The target is a sensor of blue light using FAD (BLUF) from Erythrobacteraceae.

Target sequence: MERLIYTSTAAENLSSPDVFAIVAQSERNNSASGIGGFLIHSGGRFLQLLEGPALRLEALMAEIEADARHHGVEVIYRAPAEETWFPDWDMKPLISFSGTPGLEELREVLAEKDPSGEIMGHVLSFLEGPAPR

Starting antibody Fv, numbered sequentially along each chain: VH: EVQLVESGGGLVQPGGSLRLSCAASGFTFSSYSMHWVRQAPGKGLEWVASIWVRYSITYYADSVKGRFTISADTSKNTAYLQMNSLRAEDTAVYYCARIDFTSGKVTGFDYWGQGTLVTVSS VL: DIQMTQSPSSLSASVGDRVTITCRASQSVSNDLAWYQQKPGKAPKLLIYSDTTLQSGVPSRFSGSRSGTDFTLTISSLQPEDFATYYCQQLYQIPATFGEGTKVEIK

The predicted pose of the binder on its target:
């Protein structure tokens, strides 16, 4: 019943296999909990959109906050959700290790579901934002 | 040991205000959500409000929305319930409680305070 | 809002009896259901969460089960300390609603 976006900073020396392991764990957990969304890894940072029941999101966020593979978890968006926008996405990885992730599928979904462009705005701002170093 | 201690209850006239406190100890307060549950005399339990402490995200029952405000002060490990425009039907014992998310799953209210009585009567 | 219909509202039983209390959710709550025990003048105590998982320190005579939106608390052999009021609560959706309670009294 809620939709939430958080950002975080990846731990130093996080490898590509570590990122894939995070994705695989999220897909398993989200499927079992009725939580959907997507994950972006770019510039040493994460952005994740999560949608699902409020208390289940709180439980998942407690695990996310305790995860040593990142730090600086910040919720940048939260709104009530009357319907799921990503019913077929338990957790969709939008990941690039060499550049900007491809967003075509996300744009298609959001063009229909979020015509105001608020969610895509958060994604684009994240991708243009300060890179750690 | 986990402890939750409510205070601030008392007798108040209709239309008045009270502020309840829930002092927490024995756990990392900012990592939990805090809830208020009330029980009118001889009646069942009614969920009232919650706060996701770390992000200050709040939820309210329709019966109190616009009149009650839940908040938290992490420096004091204390949650608050500001109750305004009180009505006779708000008369109840008010409990604070927490949800345990240690398993990464929704569990239940594993710890409750002792409760504080609020009586709204002319 | 999800309504929790709890039955019976009260029952009388003797020590050693098997007691069954039911709770029906007005819609799916998955397994996000908890059971509480409350004695007069005391705060509720968590017995069971996630519909079937026993809280630490709760005696094994308590058990929970689920069939669809119907949830059951069973006390296999009632003890003197089990005379209390019992509540179910759904934790799937805000507001996290309770059942109206079942008072278990000595016969």
């Amino acid at each position: 019943m809620e939709r939430l976006i958080y950002t975080s900073t990846a731990a130093e020396n996080l490898s590509s296999p570590d990122v894939f392991a995070i994705v695989a764990q999220s897909e398993r957990n989200n499927s079992a909990s009725g939580i959907g969304g997507f994950l972006i890894h770019s510039g040493g940072r994460f952005l994740q959109l999560l949608e699902g029941p409020a208390l289940r999101l709180e439980a998942l966020m407690a695990e996310i906050e305790a995860d040593a593979r990142h730090h600086g978890v910040e919720v940048i968006y939260r709104a009530p959700a009357e319907e799921t926008w990503f019913p077929d996405w338990d957790m969709k990885p939008l990941i690039s290790f060499s550049g900007t992730p491809g967003l075509e599928e996300l744009r298609e979904v959001l063009a229909e579901k979020d015509p105001s462009g608020e969610i895509m705005g958060h994604v684009l701002s994240f991708l243009e934002g300060p890179a750690p170093r | 040991e986990v402890q939750l201690v409510e205070s601030g209850g008392g007798l108040v006239q209709p239309g008045g205000s009270l502020r309840l406190s829930c002092a927490a100890s024995g756990f990392t307060f900012s990592s939990y959500s805090m809830h208020w549950v009330r029980q009118a005399p001889g009646k069942g339990l009614e969920w009232v409000a919650s706060i996701w402490v770390r992000y200050s995200i709040t939820y309210y029952a329709d019966s109190v929305k616009g009149r009650f405000t839940i908040s938290a002060d992490t420096s004091k490990n204390t949650a608050y319930l500001q109750m305004n425009s009180l009505r006779a039907e708000d008369t109840a014992v008010y409990y604070c409680a927490r949800i345990d998310f240690t398993s990464g799953k929704v569990t239940g209210f594993d710890y409750w305070g002792q409760g504080t009585l609020v009586t709204v009567s002319s | 809002d999800i309504q929790m219909t709890q039955s019976p509202s009260s029952l009388s039983a003797s020590v050693g009896d098997r007691v069954t209390i039911t709770c029906r959710a007005s819609q799916s709550v998955s397994n996000d259901l908890a059971w509480y025990q409350q004695k007069p003048g005391k705060a509720p105590k968590l017995l069971i969460y996630s519909d079937t998982t026993l809280q630490s320190g709760v005696p094994s005579r308590f058990s929970g089960s689920r069939s669809g939106t119907d949830f059951t608390l069973t006390i296999s052999s009632l003890q003197p300390e089990d005379f209390a009021t019992y509540y179910c609560q759904q934790l799937y959706q805000i507001p996290a609603t309770f059942g109206e309670g079942t008072k278990v009294e000595i016969k």

All structures and binding effects described here are computed predictions, and none has been measured in an experiment.

The first mutant, heavy Ser103Gly/Gly104Gln, scores level with the starting design. Originally both residues only graze target Glu63, with heavy Gly104 also brushing target Ala59. The new glycine makes no lasting contact, while the glutamine lies against target Asn29, Leu60 and Glu63 and hydrogen-bonds to that glutamate. The added contact brings no net predicted gain, so the starting sequence remains the working design, on which mutants are built until one scores above it.

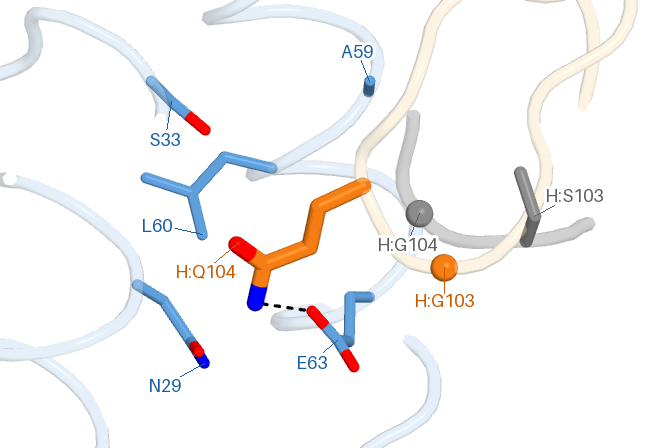
Heavy Ser103Gly/Gly104Gln near target Asn29, Ala59, Leu60 and Glu63, with old side chains in gray, new ones in orange and target residues in blue. Only one of the repeated predictions is pictured each time, with dashes for its possible hydrogen bonds; some don't hold up in repeat predictions, and the text doesn't count them.

Heavy Ile57Phe with light Ser30Arg is expected to make little difference. The phenylalanine keeps the isoleucine's contact with target Arg78 and also reaches target Val75. The light-chain arginine gives up a hydrogen bond to target Arg56 and rests against it, bringing like charges together. A gain may be cancelling a loss, but the effects are not separated, and neither mutation is kept.

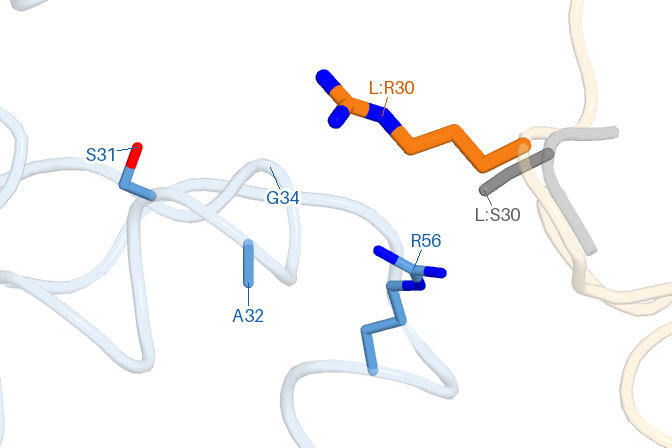
Light Ser30Arg with target Ser31, Ala32, Gly34 and Arg56.

Heavy Trp52His/Ile99Leu is predicted to destabilize the complex greatly. The tryptophan spans target Leu4, Glu58 and Met61, whereas histidine retains only Glu58. Leucine at heavy 99 still meets target Leu55. Nearby contacts rearrange too: heavy Tyr55, for instance, leaves target Glu65 and picks up target Arg78. Loss of the large ring is a plausible cause, although the leucine may contribute.

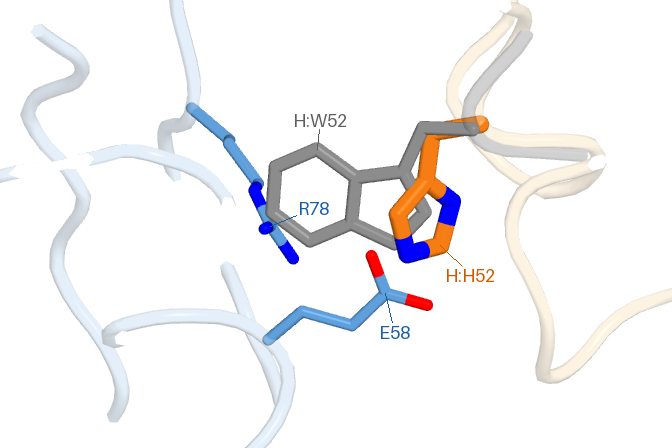
Heavy Trp52His with target Glu58 and Arg78, the old binder overlaid on the new pose.

Heavy Ile57Leu scores far below the working design. Isoleucine lies against target Arg78, but the leucine mutant cannot be placed reliably on the target. The contacts do not explain so large an effect from an isomer, especially as phenylalanine is tolerated here in a double mutant.

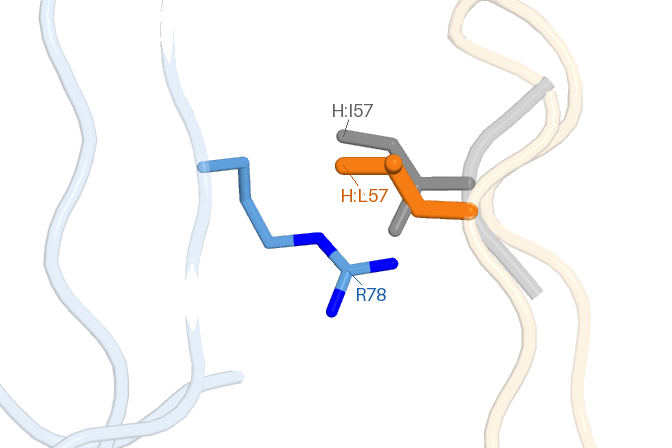
Heavy Ile57Leu beside target Arg78.

Light Leu91Ile/Tyr92Arg is expected to be a much weaker binder. In the working design these CDR-L3 residues cover target Leu55 and Pro53, respectively; the mutant has no dependable modelled pose. Altered branching could spoil the fit at Leu55, and arginine could be repelled by nearby target Arg56, but neither can be singled out.

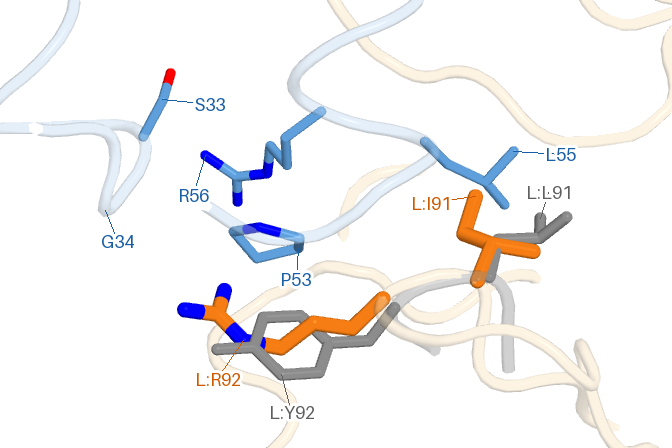
Light Leu91Ile/Tyr92Arg near target Pro53, Leu55 and Arg56.

Light Ser30Asp/Ile94Leu is predicted to stabilize the complex. Aspartate replaces the serine's hydrogen bond to target Arg56 with a salt bridge and close packing, joining light Asp32 around that positive charge. Leucine at light 94 touches target Leu55, as isoleucine does. The new charge pair is the more obvious explanation, though the leucine may share the credit. Both mutations enter the working design.

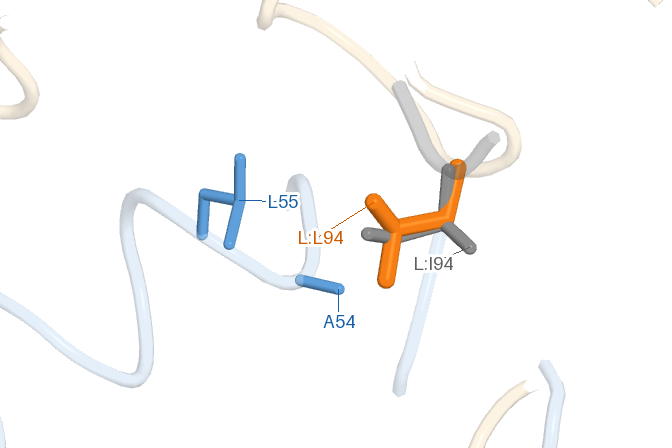
Light Ile94Leu beside target Ala54 and Leu55.

Heavy Arg54Lys/Ile57Trp scores below this updated design. Lysine preserves the salt bridge to target Glu65, and tryptophan extends the contact at heavy 57 from target Arg78 to Leu4 and Val75 as well. However, heavy Tyr55 stops packing against Glu65. Either the bulky ring or the shorter basic side chain may be disturbing that neighbour.

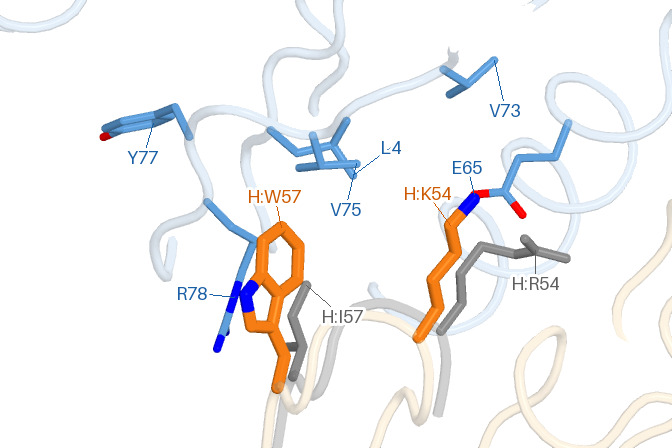
Heavy Arg54Lys/Ile57Trp with target Leu4, Glu65, Val75 and Arg78.

Heavy Tyr55Thr is expected to hurt severely. The tyrosine lies across target Met61, Glu65 and Val75 and hydrogen-bonds to the glutamate. With threonine, no convincing bound arrangement emerges. Threonine also carries a hydroxyl, but it probably lacks the reach and the broad nonpolar face that this site calls for.

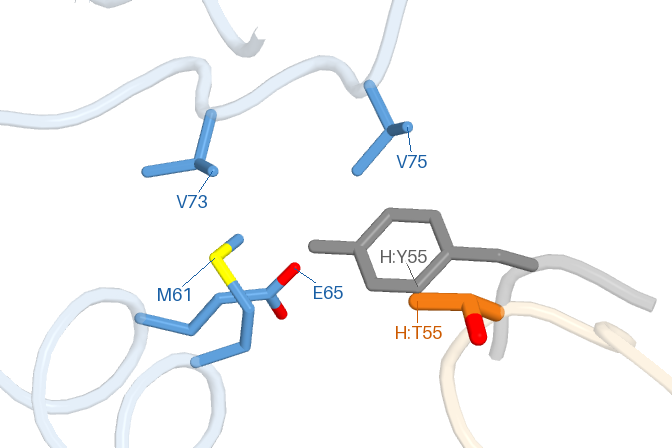
Heavy Tyr55Thr near target Met61, Glu65, Val73 and Val75.

Light Leu91His scores far below the working design. Leucine sits snugly against target Leu55, while histidine hardly reaches it. A flat, polar ring seems a poor partner for this aliphatic side chain. Because the mutation comes alone, it shows that light 91 is sensitive in its own right.

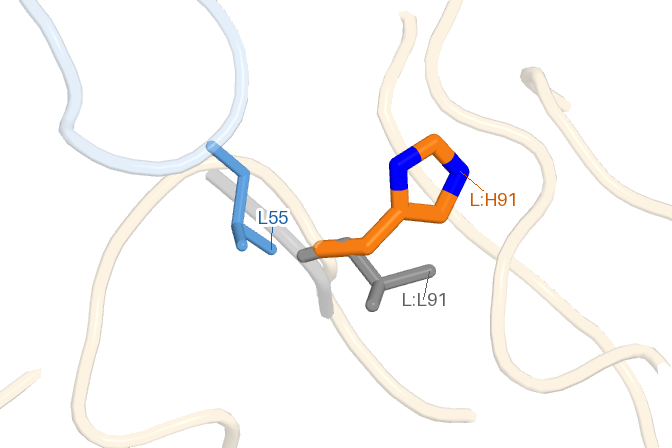
Light Leu91His beside target Leu55.

With heavy Trp52Val, the antibody is expected to be a much weaker binder. Removing the indole that covers target Leu4, Glu58 and Met61 leaves the placement of the antibody uncertain. Valine is hydrophobic but small, which suggests that this position needs breadth as well as nonpolar character.

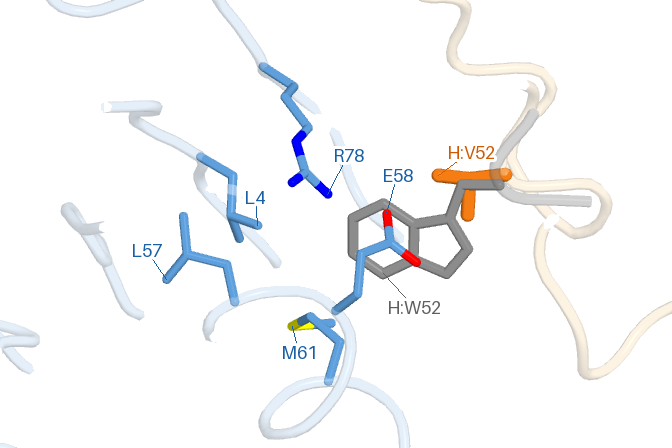
Heavy Trp52Val with target Leu4, Leu57, Glu58 and Met61.

Heavy Asp100Ala, in CDR-H3, is expected to help. Neither side chain makes a persistent contact with the target, so the contacts offer no explanation. Removing a negative charge may ease the approach to a helix bearing target Glu58, Glu63 and Glu65, or it may alter the loop's preferred shape, but both ideas are conjecture. The alanine is carried forward.

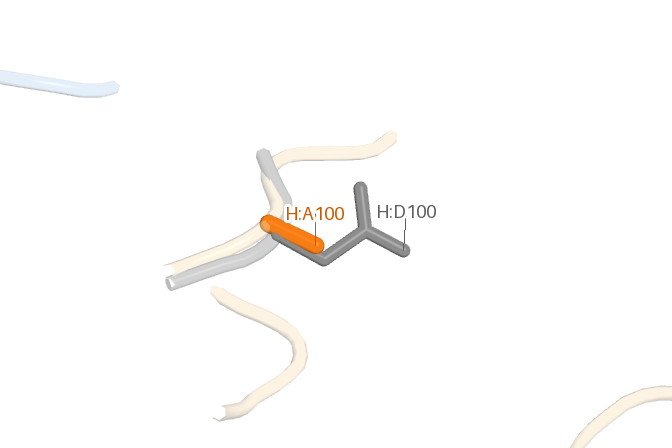
Heavy Asp100Ala, with no target residue close enough to be drawn.

Heavy Tyr55Leu is predicted to destabilize the complex. Leucine holds on to target Val75 but loses the tyrosine's contacts with target Met61 and Glu65, including the hydrogen bond. Taken with the threonine mutant, this suggests that the site favors a large ring with a hydroxyl at its tip. Tyrosine stays.

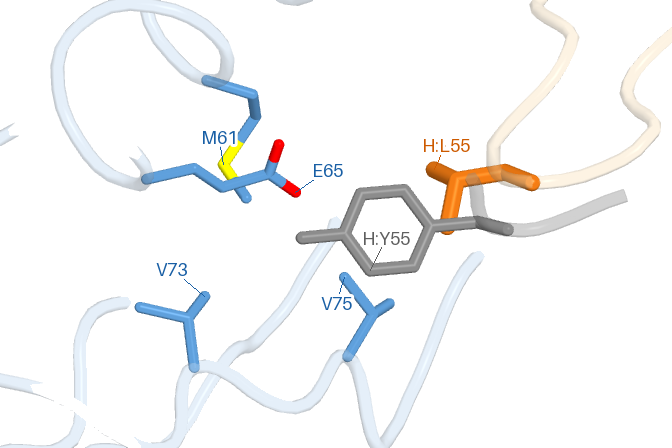
Heavy Tyr55Leu near target Met61, Glu65, Val73 and Val75.

Light Tyr92Leu scores about the same as the working design. Tyrosine by now contacts target Pro53 and Arg56, and leucine does likewise, although heavy Tyr59 loses its hydrogen bond to target Arg78. The aromatic ring appears dispensable at light 92, but with no gain the mutation is set aside.

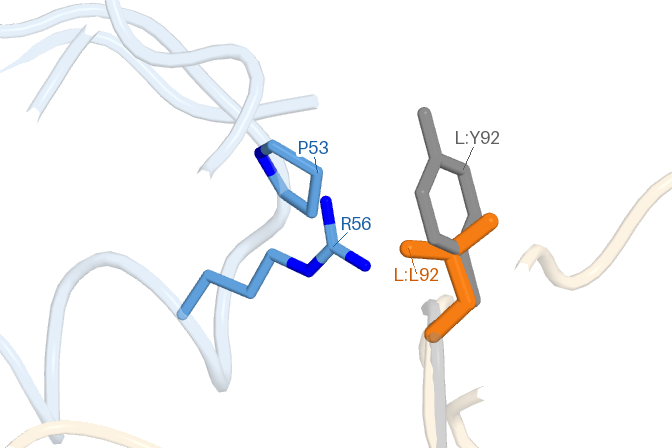
Light Tyr92Leu beside target Pro53 and Arg56.

Heavy Trp52Arg is expected to hurt. Arginine still lies against target Glu58 and adds a salt bridge to target Glu65, but it abandons target Leu4 and Met61. The hydrogen bond from heavy Tyr59 to target Arg78 also disappears. The new charge pair apparently cannot repay the loss of the tryptophan's hydrophobic cover.

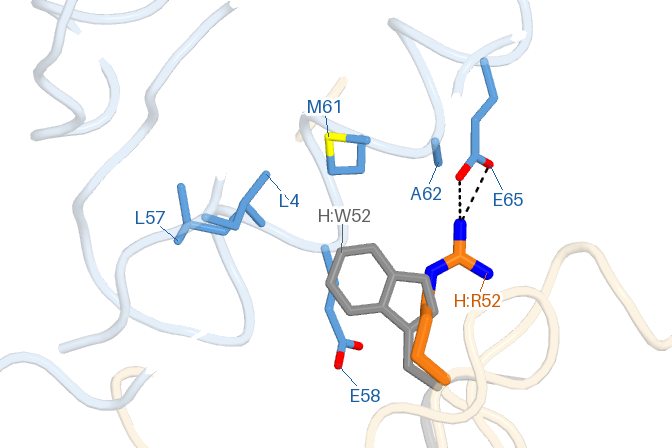
Heavy Trp52Arg with target Leu4, Glu58, Met61 and Glu65.

Heavy Tyr59Arg is expected to be a stronger binder. Tyrosine rests against target Glu2, Ala54 and Arg78 and hydrogen-bonds to Arg78. Arginine trades these contacts for salt bridges to target Glu2 and Glu58. It also sits near the like charge of Arg78, but attraction to the glutamates seems to outweigh that cost. The mutation joins the working design.

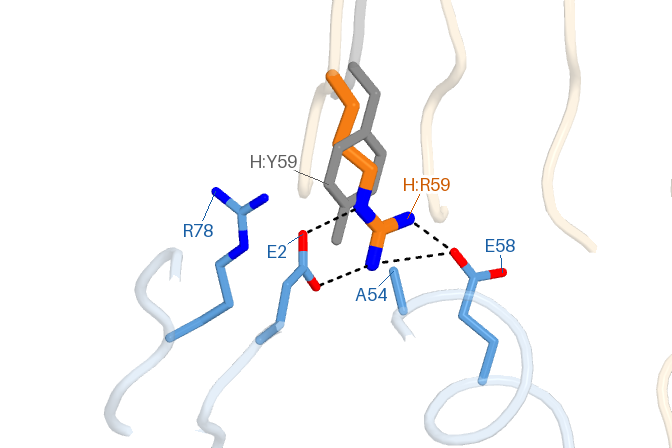
Heavy Tyr59Arg among target Glu2, Ala54, Glu58 and Arg78.

Heavy Ser103Gly, now on its own, is predicted to leave the stability of the complex essentially unchanged. Serine and glycine each just skim target Glu63, so the hydroxyl probably contributes little. The serine is retained.

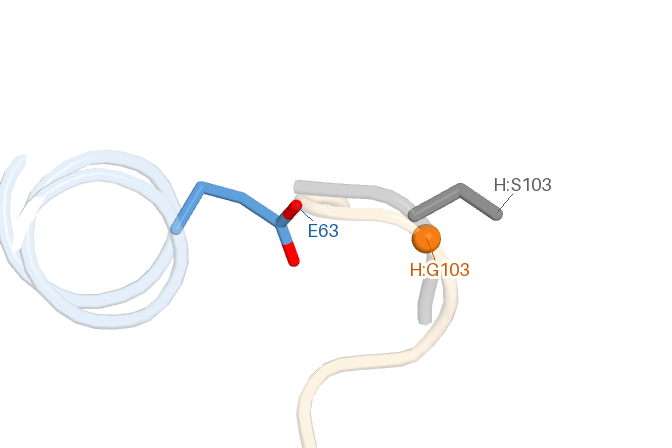
Heavy Ser103Gly near target Glu63.

Heavy Phe101Val scores on a par with the working design. Phenylalanine covers target Glu58 and Ala59, while valine reaches only Ala59; elsewhere, light Asn31 gains a hydrogen bond to target Arg56. Either the ring matters little or the new bond offsets its loss. The mutation is not adopted.

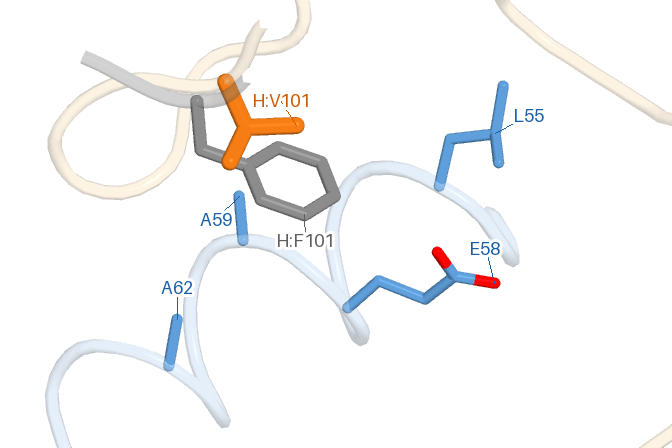
Heavy Phe101Val with target Leu55, Glu58, Ala59 and Ala62.

The best design overall combines heavy Asp100Ala/Tyr59Arg with light Ser30Asp/Ile94Leu. It is expected to be a much stronger binder than the starting antibody, and its interface is modelled with confidence.

Final sequence: VH: EVQLVESGGGLVQPGGSLRLSCAASGFTFSSYSMHWVRQAPGKGLEWVASIWVRYSITRYADSVKGRFTISADTSKNTAYLQMNSLRAEDTAVYYCARIAFTSGKVTGFDYWGQGTLVTVSS VL: DIQMTQSPSSLSASVGDRVTITCRASQSVDNDLAWYQQKPGKAPKLLIYSDTTLQSGVPSRFSGSRSGTDFTLTISSLQPEDFATYYCQQLYQLPATFGEGTKVEIK

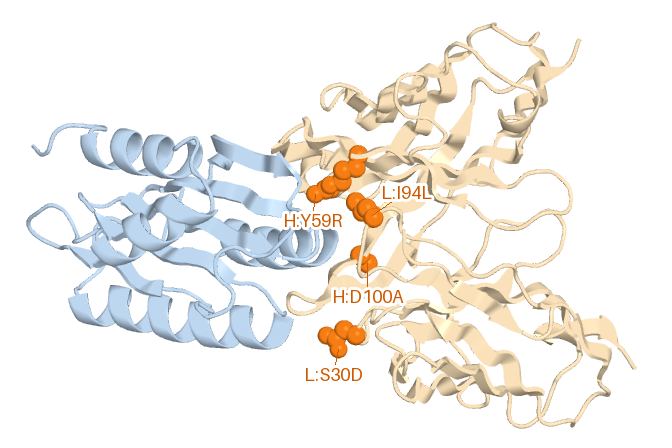
The whole final complex, with the target in pale blue, the binder in pale orange and the side chains that differ from the start as orange spheres.

Against this target, the predictions favor large aromatic side chains over the patch formed by target Leu4, Met61 and Val75. Keep tryptophan at heavy 52 and tyrosine at heavy 55, where it also hydrogen-bonds to target Glu65. Around target Leu55 they favor aliphatic residues, notably leucine at light 91, accompanied by light Leu94 and heavy Ile99 and Val106.

Beside these patches, the predictions favor complementary charges: aspartates at light 30 and 32 for target Arg56, arginine at heavy 59 for target Glu2 and Glu58, and the original arginine at heavy 54 for target Glu65. Alanine is preferred to aspartate at heavy 100, despite having no steady contact. Light 92 and heavy 101 and 103 each tolerate a smaller residue.

The changes to avoid, by these predictions, are removing the rings at heavy 52 or 55, placing histidine against target Leu55, and swapping isoleucine for leucine at heavy 57. Extra contact alone is no assurance of a predicted gain, and a new salt bridge appears most useful when it leaves the central hydrophobic packing intact.